Researcher: This site is a chemical patchwork. A helix end offers acidic and basic side chains, and the loops beside it offer exposed aromatic rings, a proline and open backbone. A binder has to satisfy charge, grease and hydrogen bonds all at once. The target is archease, a bacterial protein, and the binder is a nanobody. Residues are numbered sequentially along each chain.

Target, archease: MKKYEIFDHTADMGVRVFGRTVEEVFVNAAYALFDQWTDLRKVRKQISQEISIRGSDREDLLIRWLGELLFLGESRGFLFKEFTIRRLDSTSLRAIARGEIFDPSRHSFKTEIKAVTYHQVEVKEVDGKWEGRVIFDI
Starting nanobody: QVQLQESGGGLVQAGGSLRLSCAASGTLSNVRYMGWYRQAPGKERELVAGIFGSGYLVYADSVKSRFTISRDNAKNTVYLQMNSLKPEDTAVYYCAATFRRDPSTAYWGQGTQVTVSS

The two are predicted to dock like this:
Amino acid sequence: MKKYEIFDHTADMGVRVFGRTVEEVFVNAAYALFDQWTDLRKVRKQISQEISIRGSDREDLLIRWLGELLFLGESRGFLFKEFTIRRLDSTSLRAIARGEIFDPSRHSFKTEIKAVTYHQVEVKEVDGKWEGRVIFDI
Amino acid sequence: QVQLQESGGGLVQAGGSLRLSCAASGTLSNVRYMGWYRQAPGKERELVAGIFGSGYLVYADSVKSRFTISRDNAKNTVYLQMNSLKPEDTAVYYCAATFRRDPSTAYWGQGTQVTVSS
């Protein structure tokens, strides 16, 4: 099963995310964010960051999860390639993200991602599996 | 074309101080990252210190208590204050920068020599 696909959304980037569980949708959404942002083949798993998020519902949690990851990447230079969900319920998330700090001799950015938006965000079960939708402002 | 120019290198006695400067010129705007790297003969280039556009700082463990990186946002210039210098700090020091409008490209300076004598 593929992790995600891109779809056209005017000047923004639409991402459809797939998973066998809701946790896997969150993992694959995070993967999609960094896979679009940098070349993950050049990212090593040297460090880890523990991430805890609270939200009002599953869609809000997804946006806050991706927003925190974008913040860590944009503001502190973290490039993550692997994600482990430790706990996910309807209002909270605990996870570990693994990667390394940006190194200009090995890494570059492919696309500028300005924000993770709430526009058309969705997390739903489809035919016994899970799908997510998120729009990145680029 | 962006060009980076390092300055402030030289010969100094152990225990002394130097301040390196790196100025970016050209038509690109909004620095995403600027950093200092060093390379001693026969060794790989290694991180010394870096500063992200957000102000977040990174340092190599070997320099963390002795070196301070800072930035003049208006001039796209980064500084490295190097205190308590040791002979093992001897290297060519390079400035690197990346910019938001050219995200796939890292720019590197020509380097400035720092020599610390015992």
């Amino acid at each position: 099963m593929k992790k995600y696909e891109i779809f056209d959304h005017t000047a923004d980037m639409g991402v459809r995310v797939f998973g066998r569980t809701v946790e896997e949708v969150f993992v694959n959404a995070a993967y999609a964010l960094f896979d679009q942002w940098t070349d993950l083949r050049k990212v090593r798993k040297q460090i880890s960051q523990e991430i805890s998020i609270r939200g009002s519902d599953r869609e809000d949690l997804l946006i806050r999860w991706l927003g925190e990851l974008l913040f860590l990447g944009e503001s502190r230079g973290f490039l993550f390639k692997e994600f482990t969900i430790r706990r996910l319920d309807s209002t909270s998330l605990r996870a570990i993200a693994r990667g390394e700090i940006f190194d200009p001799s090995r890494h570059s950015f492919k696309t500028e991602i300005k924000a993770v938006t709430y526009h058309q965000v969705e997390v739903k079960e489809v035919d016994g599996k899970w799908e997510g939708r998120v729009i990145f402002d680029i | 074309q962006v060009q980076l120019q390092e300055s402030g290198g030289g010969l100094v006695q152990a225990g002394g101080s130097l301040r390196l400067s790196c100025a970016a010129s050209g038509t690109l705007s909004n620095v995403r990252y600027m950093g200092w790297y060093r390379q001693a003969p026969g060794k790989e280039r290694e991180l010394v210190a870096g500063i992200f556009g957000s102000g977040y700082l990174v340092y190599a463990d070997s320099v963390k208590s002795r070196f301070t990186i800072s930035r003049d946002n208006a001039k796209n210039t980064v500084y490295l204050q190097m205190n308590s210098l040791k002979p093992e700090d001897t290297a060519v020091y390079y400035c690197a920068a990346t910019f938001r409008r050219d995200p796939s490209t890292a720019y590197w300076g020509q380097g400035t020599q720092v020599t610390v004598s015992s």

How does the starting design meet the surface?

Modeller: Everything here, poses and binding outcomes alike, comes from computation; none of it has been measured. In the modelled complex, binder Y33, F52 and T98 lie against target F102, while Y37, A106 and W108 rest on target P104. Binder R32 and R100 both pair with target E74, and R100 also reaches E112. Binder S54 hydrogen-bonds to the backbone of target S75.

Researcher: Start with A106S, in CDR3. The alanine's small methyl group touches target P104. Would A106S tighten or loosen the grip on the target?

Modeller: Tighten it, by prediction. S106 keeps the contact with P104 and adds a hydrogen bond to that residue's backbone. The likely gain is a polar partner for exposed backbone at almost no cost in size. The template now carries S106.

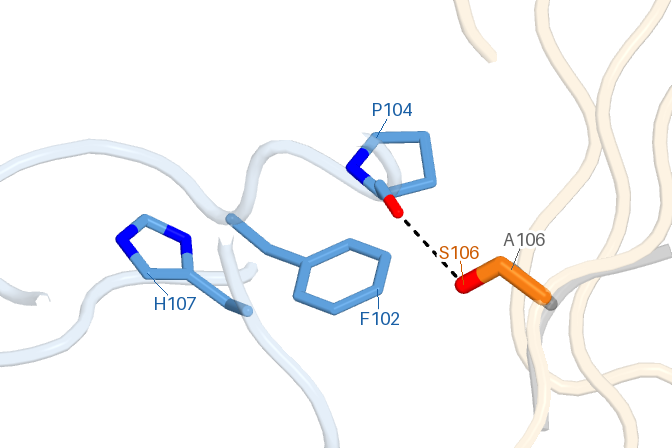
Close-up of A106S, with the old side chain in gray, the new one in orange and target residues F102, P104 and H107 in blue. Each close-up shows one of several predicted models, with close polar atoms joined by dashes; the description keeps to bonds found in a majority of the models.

Researcher: Next, a paired design: Y33F in CDR1 and S104A in CDR3. Y33 sits on target F102 and P104; S104 only grazes S108 and F109. Each substitution removes a hydroxyl. Does the pair weaken the interaction between the binder and the target?

Modeller: Yes, it is predicted to weaken it greatly. Yet F33 still covers F102 and P104, and A104 grazes the same residues as before. Elsewhere, binder A96 loses P104 and P103 loses F109. The direct contacts don't explain so large a drop, and the two substitutions can't be separated. The template stays.

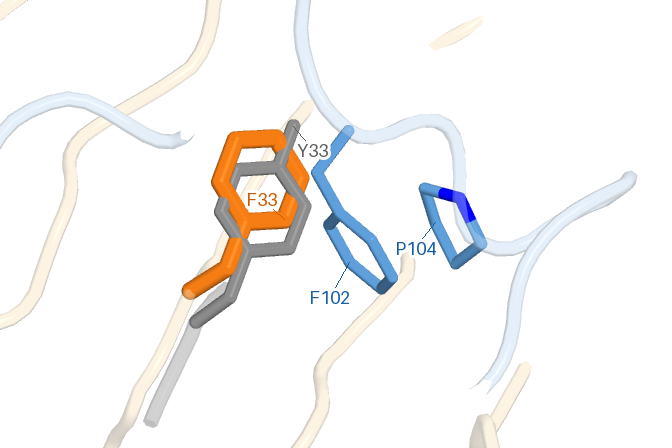
Close-up of Y33F beside target residues F102 and P104.

Researcher: Now R32S, alone, in CDR1. R32 forms a salt bridge with target E74 and lies along F109. Is binding to the target diminished in the R32S variant?

Modeller: Yes, greatly diminished, according to the prediction. The model finds no dependable placement for S32, so its contacts can't be read. Serine is short and uncharged, so it probably can't replace either the charge pairing or the cover over F109. R32 stays.

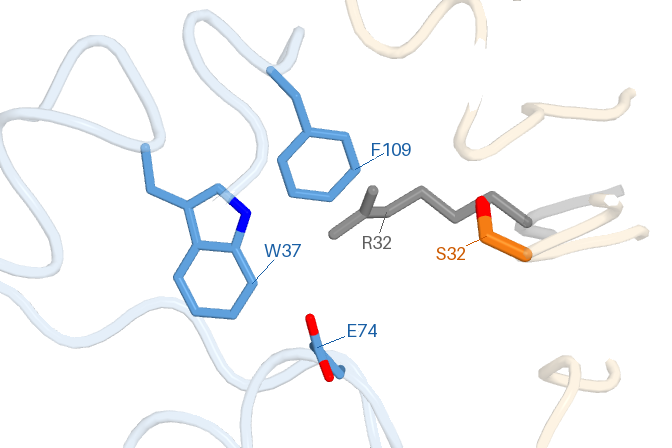
Close-up of R32S beside target residues W37, E74 and F109.

Researcher: Then two larger side chains in CDR3, T98W and S104M. T98 touches target F102, and S104 is still at the edge of S108 and F109. Where does this variant land relative to the template?

Modeller: Far below it, by prediction. Neither new side chain settles into a trustworthy position. Both are much bulkier than what they replace, so crowding is a plausible cause, but the design doesn't show which one does the harm. The template is unchanged.

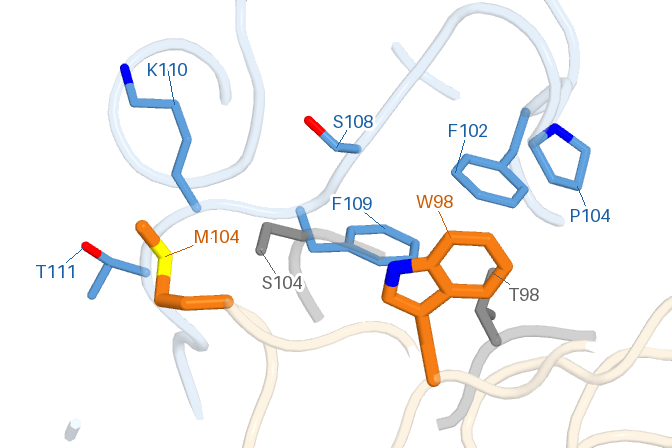
Close-up of T98W and S104M beside target residues F102, P104, S108, F109, K110 and T111.

Researcher: Back to position 32 with R32Y, joined by S104G. The first trades a positive charge for an aromatic ring; the second strips a side chain down to hydrogen. Would the pair tighten or loosen the grip on the target?

Modeller: Tighten it, the prediction says. Y32 gives up the salt bridge with E74 but still touches that residue, covers F102 and F109, and hydrogen-bonds to the backbone of G73. Binder T98 also gains F109. In exchange, P103 loses its contacts with F109, and S106 loses its hydrogen bond to P104. An aromatic ring probably suits this greasy patch, though the share due to S104G is unknown. Both substitutions enter the template.

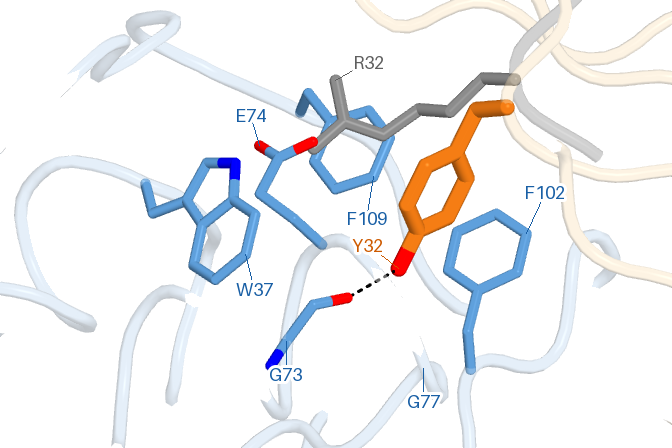
Close-up of R32Y beside target residues W37, G73, E74, G77, F102 and F109.

Researcher: With Y32 in place, consider Y32N together with P103M in CDR3. Asparagine is small and polar; methionine is long and greasy, at a position that now just brushes F109. Does this pair weaken the interaction?

Modeller: Yes, greatly, by prediction. N32 merely skims E74 and F109, and the hydrogen bond to G73 is gone. M103 does gain contact with F109 and E112, but binder F52 loses F102 and T98 loses F109. Losing the ring at 32 is a likely contributor, though P103M can't be cleared. The template holds.

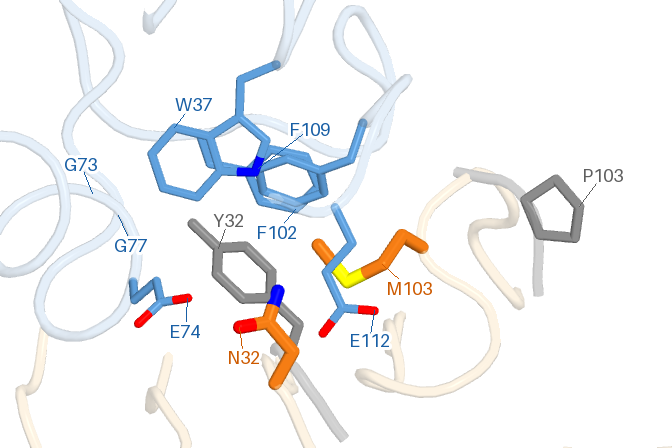
Close-up of Y32N and P103M beside target residues W37, G73, E74, G77, F102, F109 and E112.

Researcher: V31I is a subtler design: one extra carbon in CDR1, on a residue with no steady contact with the target. Is binding diminished in the V31I variant?

Modeller: No, it is predicted to be undiminished, and not improved either. I31 finds no steady contact, which fits a position facing away from the interface. V31 remains.

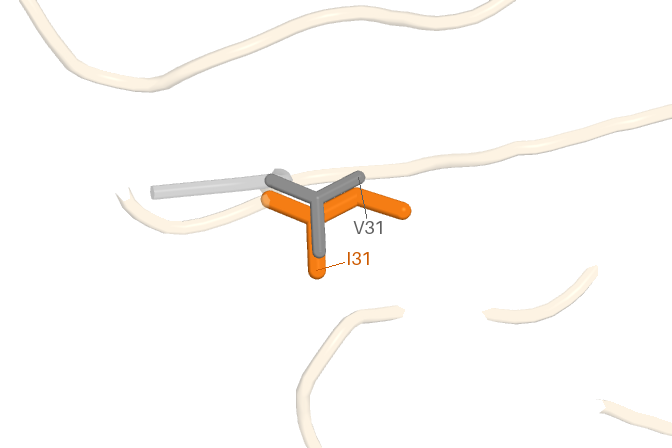
Close-up of V31I, with no target residue near enough to be drawn.

Researcher: D102S removes a negative charge from CDR3. D102 has no steady partner on the target. Where does the D102S variant land relative to the template?

Modeller: On par, as modelled. S102 gains a hydrogen bond to the backbone of target K110, yet the predicted binding hardly moves. One new bond need not bring a net gain. D102 stays for now.

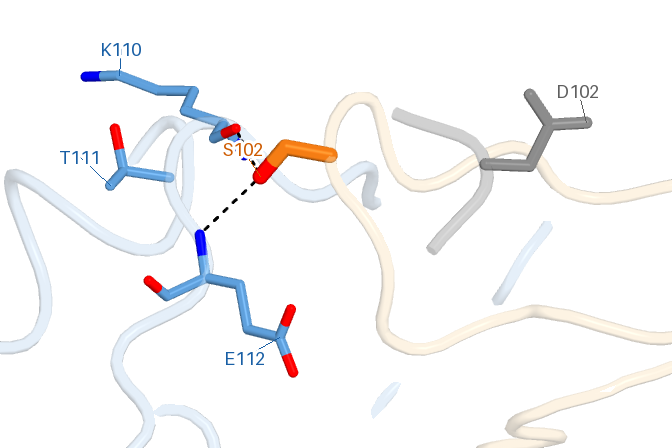
Close-up of D102S beside target residues K110, T111 and E112, with the old binder laid onto the new pose.

Researcher: Next come Y56E in CDR2 and G104Q in CDR3. Y56 lies on target R76, so glutamate offers it an opposite charge; G104 brushes S108 and F109. Would the pair tighten or loosen the grip?

Modeller: Neither, likely. E56 forms the salt bridge with R76, and Q104 hydrogen-bonds to the backbone of K110. P103 also regains F109 and reaches T111. Against that, A96 loses P104 and T98 loses F109. Gains and losses may offset each other in the prediction, so the template stands.

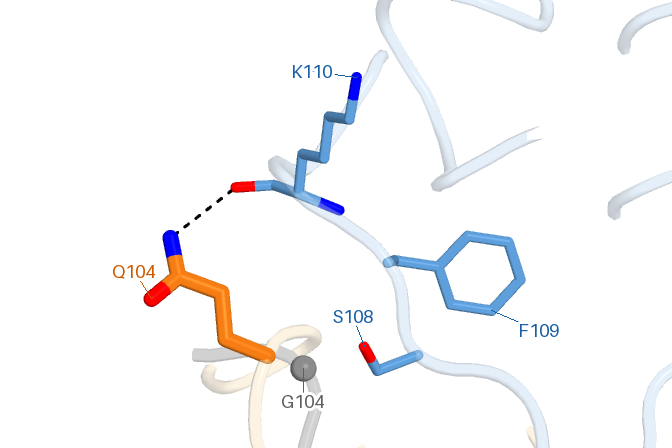
Close-up of G104Q beside target residues S108, F109 and K110.

Researcher: Now Y32L with R100K. Leucine is greasy but not aromatic, and lysine keeps the positive charge of R100, which pairs with target E74 and E112. Does this pair weaken the interaction?

Modeller: Yes, it is expected to weaken it. L32 touches only F109, losing G73, E74 and F102. K100 keeps the salt bridge with E112 but not the one with E74. F52 gains I101, and P103 regains a backbone hydrogen bond with F109, without rescuing the design. Leucine probably can't replace tyrosine's combination of ring and hydroxyl, but the blame may be shared. Neither substitution is kept.

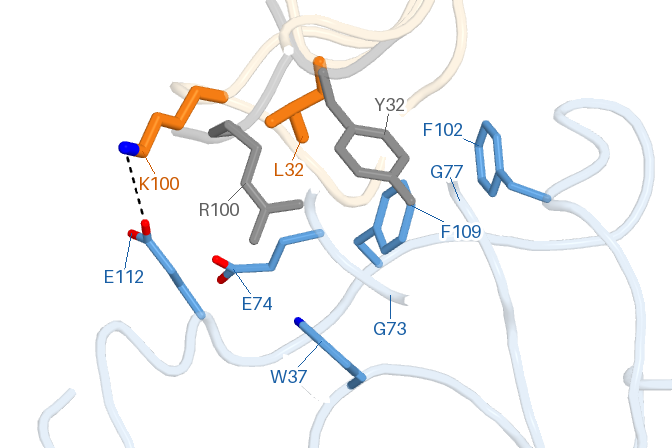
Close-up of Y32L and R100K beside target residues W37, G73, E74, G77, F102, F109 and E112.

Researcher: S54I in CDR2 comes with S106Y in CDR3. S54 hydrogen-bonds to the backbone of target S75, while S106 touches P104. Is binding diminished in this variant?

Modeller: Yes, severely, by prediction. Neither I54 nor Y106 has a placement worth interpreting. Isoleucine can't make the side-chain hydrogen bond that S54 makes, and tyrosine is far larger than serine; either could be responsible. Both serines stay.

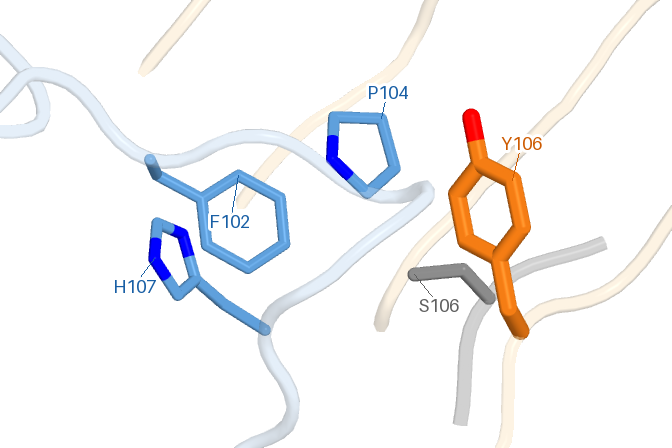
Close-up of S106Y beside target residues F102, P104 and H107.

Researcher: T98V and S106T are gentler changes within CDR3. One swaps a hydroxyl for a methyl; the other adds a methyl. T98 touches F102 and F109, and S106 touches P104. Where does this variant land relative to the template?

Modeller: Below it, by prediction. V98 and T106 keep those contacts, and F52 gains I101, but binder A96 and W108 both lose P104. That thinner cover over the proline may matter, though the pair alone doesn't show which substitution is costly.

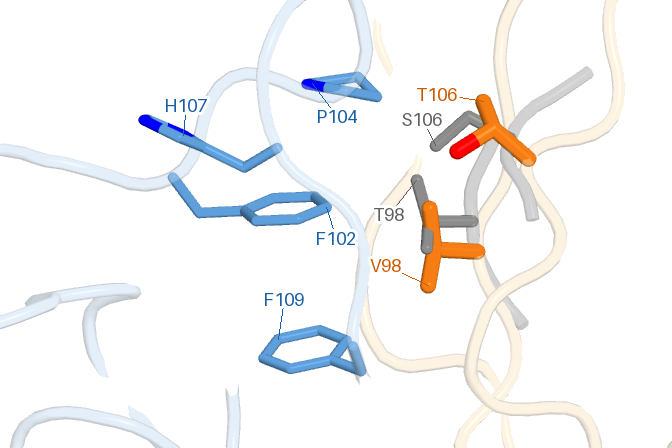
Close-up of T98V and S106T beside target residues F102, P104, H107 and F109.

Researcher: Then S106T by itself, on the same template. Would it tighten or loosen the grip?

Modeller: Neither, by prediction. T106 still touches P104, F52 again gains I101, and A96 again loses P104, but W108 keeps its hold. That points to T98V, or its combination with S106T, as the source of the previous loss. S106 is retained.

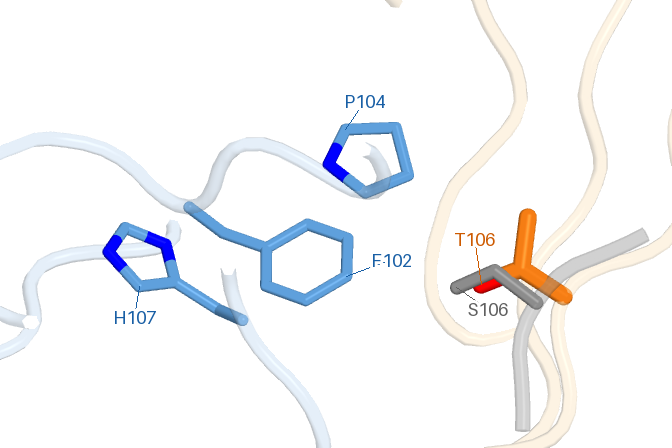
Close-up of S106T beside target residues F102, P104 and H107.

Researcher: D102S returns, this time with R101G. R101 has no steady contact with the target, and glycine would remove its long charged side chain. Does the pair weaken the interaction?

Modeller: No, the interaction is predicted to tighten. S102 now hydrogen-bonds to the backbone of E112, and G101 comes close to K110, T111 and E112. S106 loses P104. Since D102S alone changes little, R101G seems to matter, perhaps by making room, but it hasn't been tested alone. Both join the template.

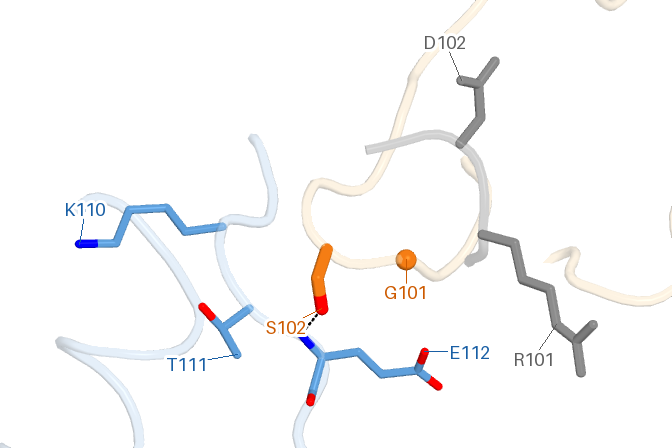
Close-up of R101G and D102S beside target residues K110, T111 and E112.

Researcher: Last, Y32R, which restores the original arginine in the updated template. Is binding to the target diminished?

Modeller: Yes, diminished, by prediction. R32 forms salt bridges with E74 and E112 and still covers F109, but gives up F102 and the hydrogen bond to G73. Here, added charge pairing apparently doesn't make up for the lost aromatic contact. Y32 stays.

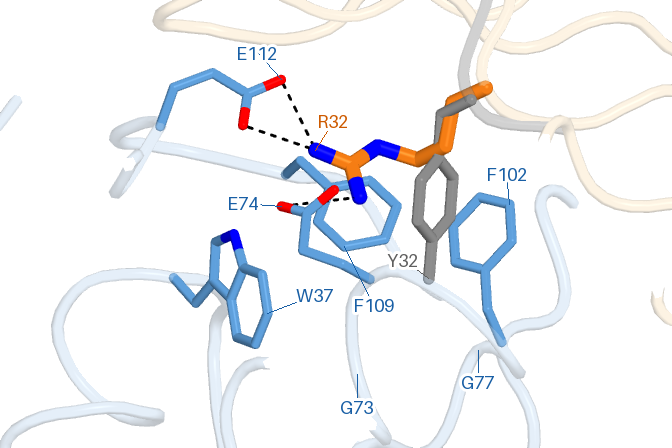
Close-up of Y32R beside target residues W37, G73, E74, G77, F102, F109 and E112.

Researcher: So which design finishes as the overall best?

Modeller: The one combining A106S, R32Y, S104G, R101G and D102S, predicted to bind far better than the start.

Final nanobody: QVQLQESGGGLVQAGGSLRLSCAASGTLSNVYYMGWYRQAPGKERELVAGIFGSGYLVYADSVKSRFTISRDNAKNTVYLQMNSLKPEDTAVYYCAATFRGSPGTSYWGQGTQVTVSS

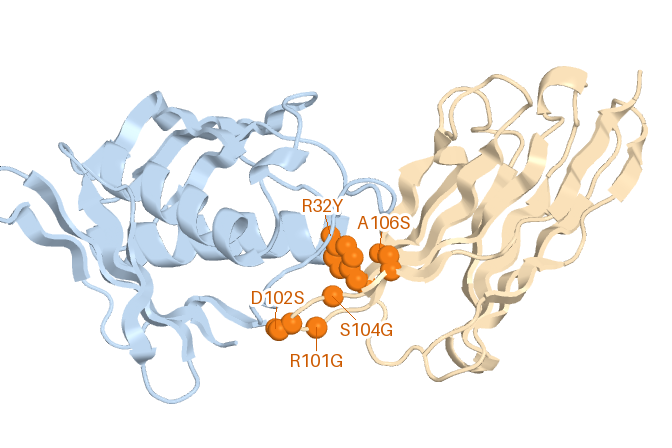
The whole final complex, with the target in pale blue, the binder in pale orange and the side chains that differ from the start as orange spheres.

Researcher: What does this target want from a binder?

Modeller: The predictions favor an aromatic, hydrogen-bonding side chain at 32: tyrosine outdoes arginine in a direct swap, serine fails in arginine's place, and asparagine and leucine appear only in losing pairs. Around it, Y33, F52 and T98 cover target F102, while Y37 and W108 hold P104. Keep T98, since tryptophan and valine both appear in weaker designs, though never alone.

Polar groups should meet the target's backbone. S54 does so at S75, and S102 does so at E112 once R101G is present. R100 supplies positive charge for E74; lysine there is doubtful, having been tried only alongside Y32L. At 106, small is favored: serine improves on alanine, and threonine matches serine.

Avoid a small polar residue at 32, and be wary of bulk at 98 and 106. Glycine at 104 belongs to the best design, but its own contribution remains unresolved. Above all, a new hydrogen bond or salt bridge isn't a predicted gain by itself; what the rest of the interface gives up counts too.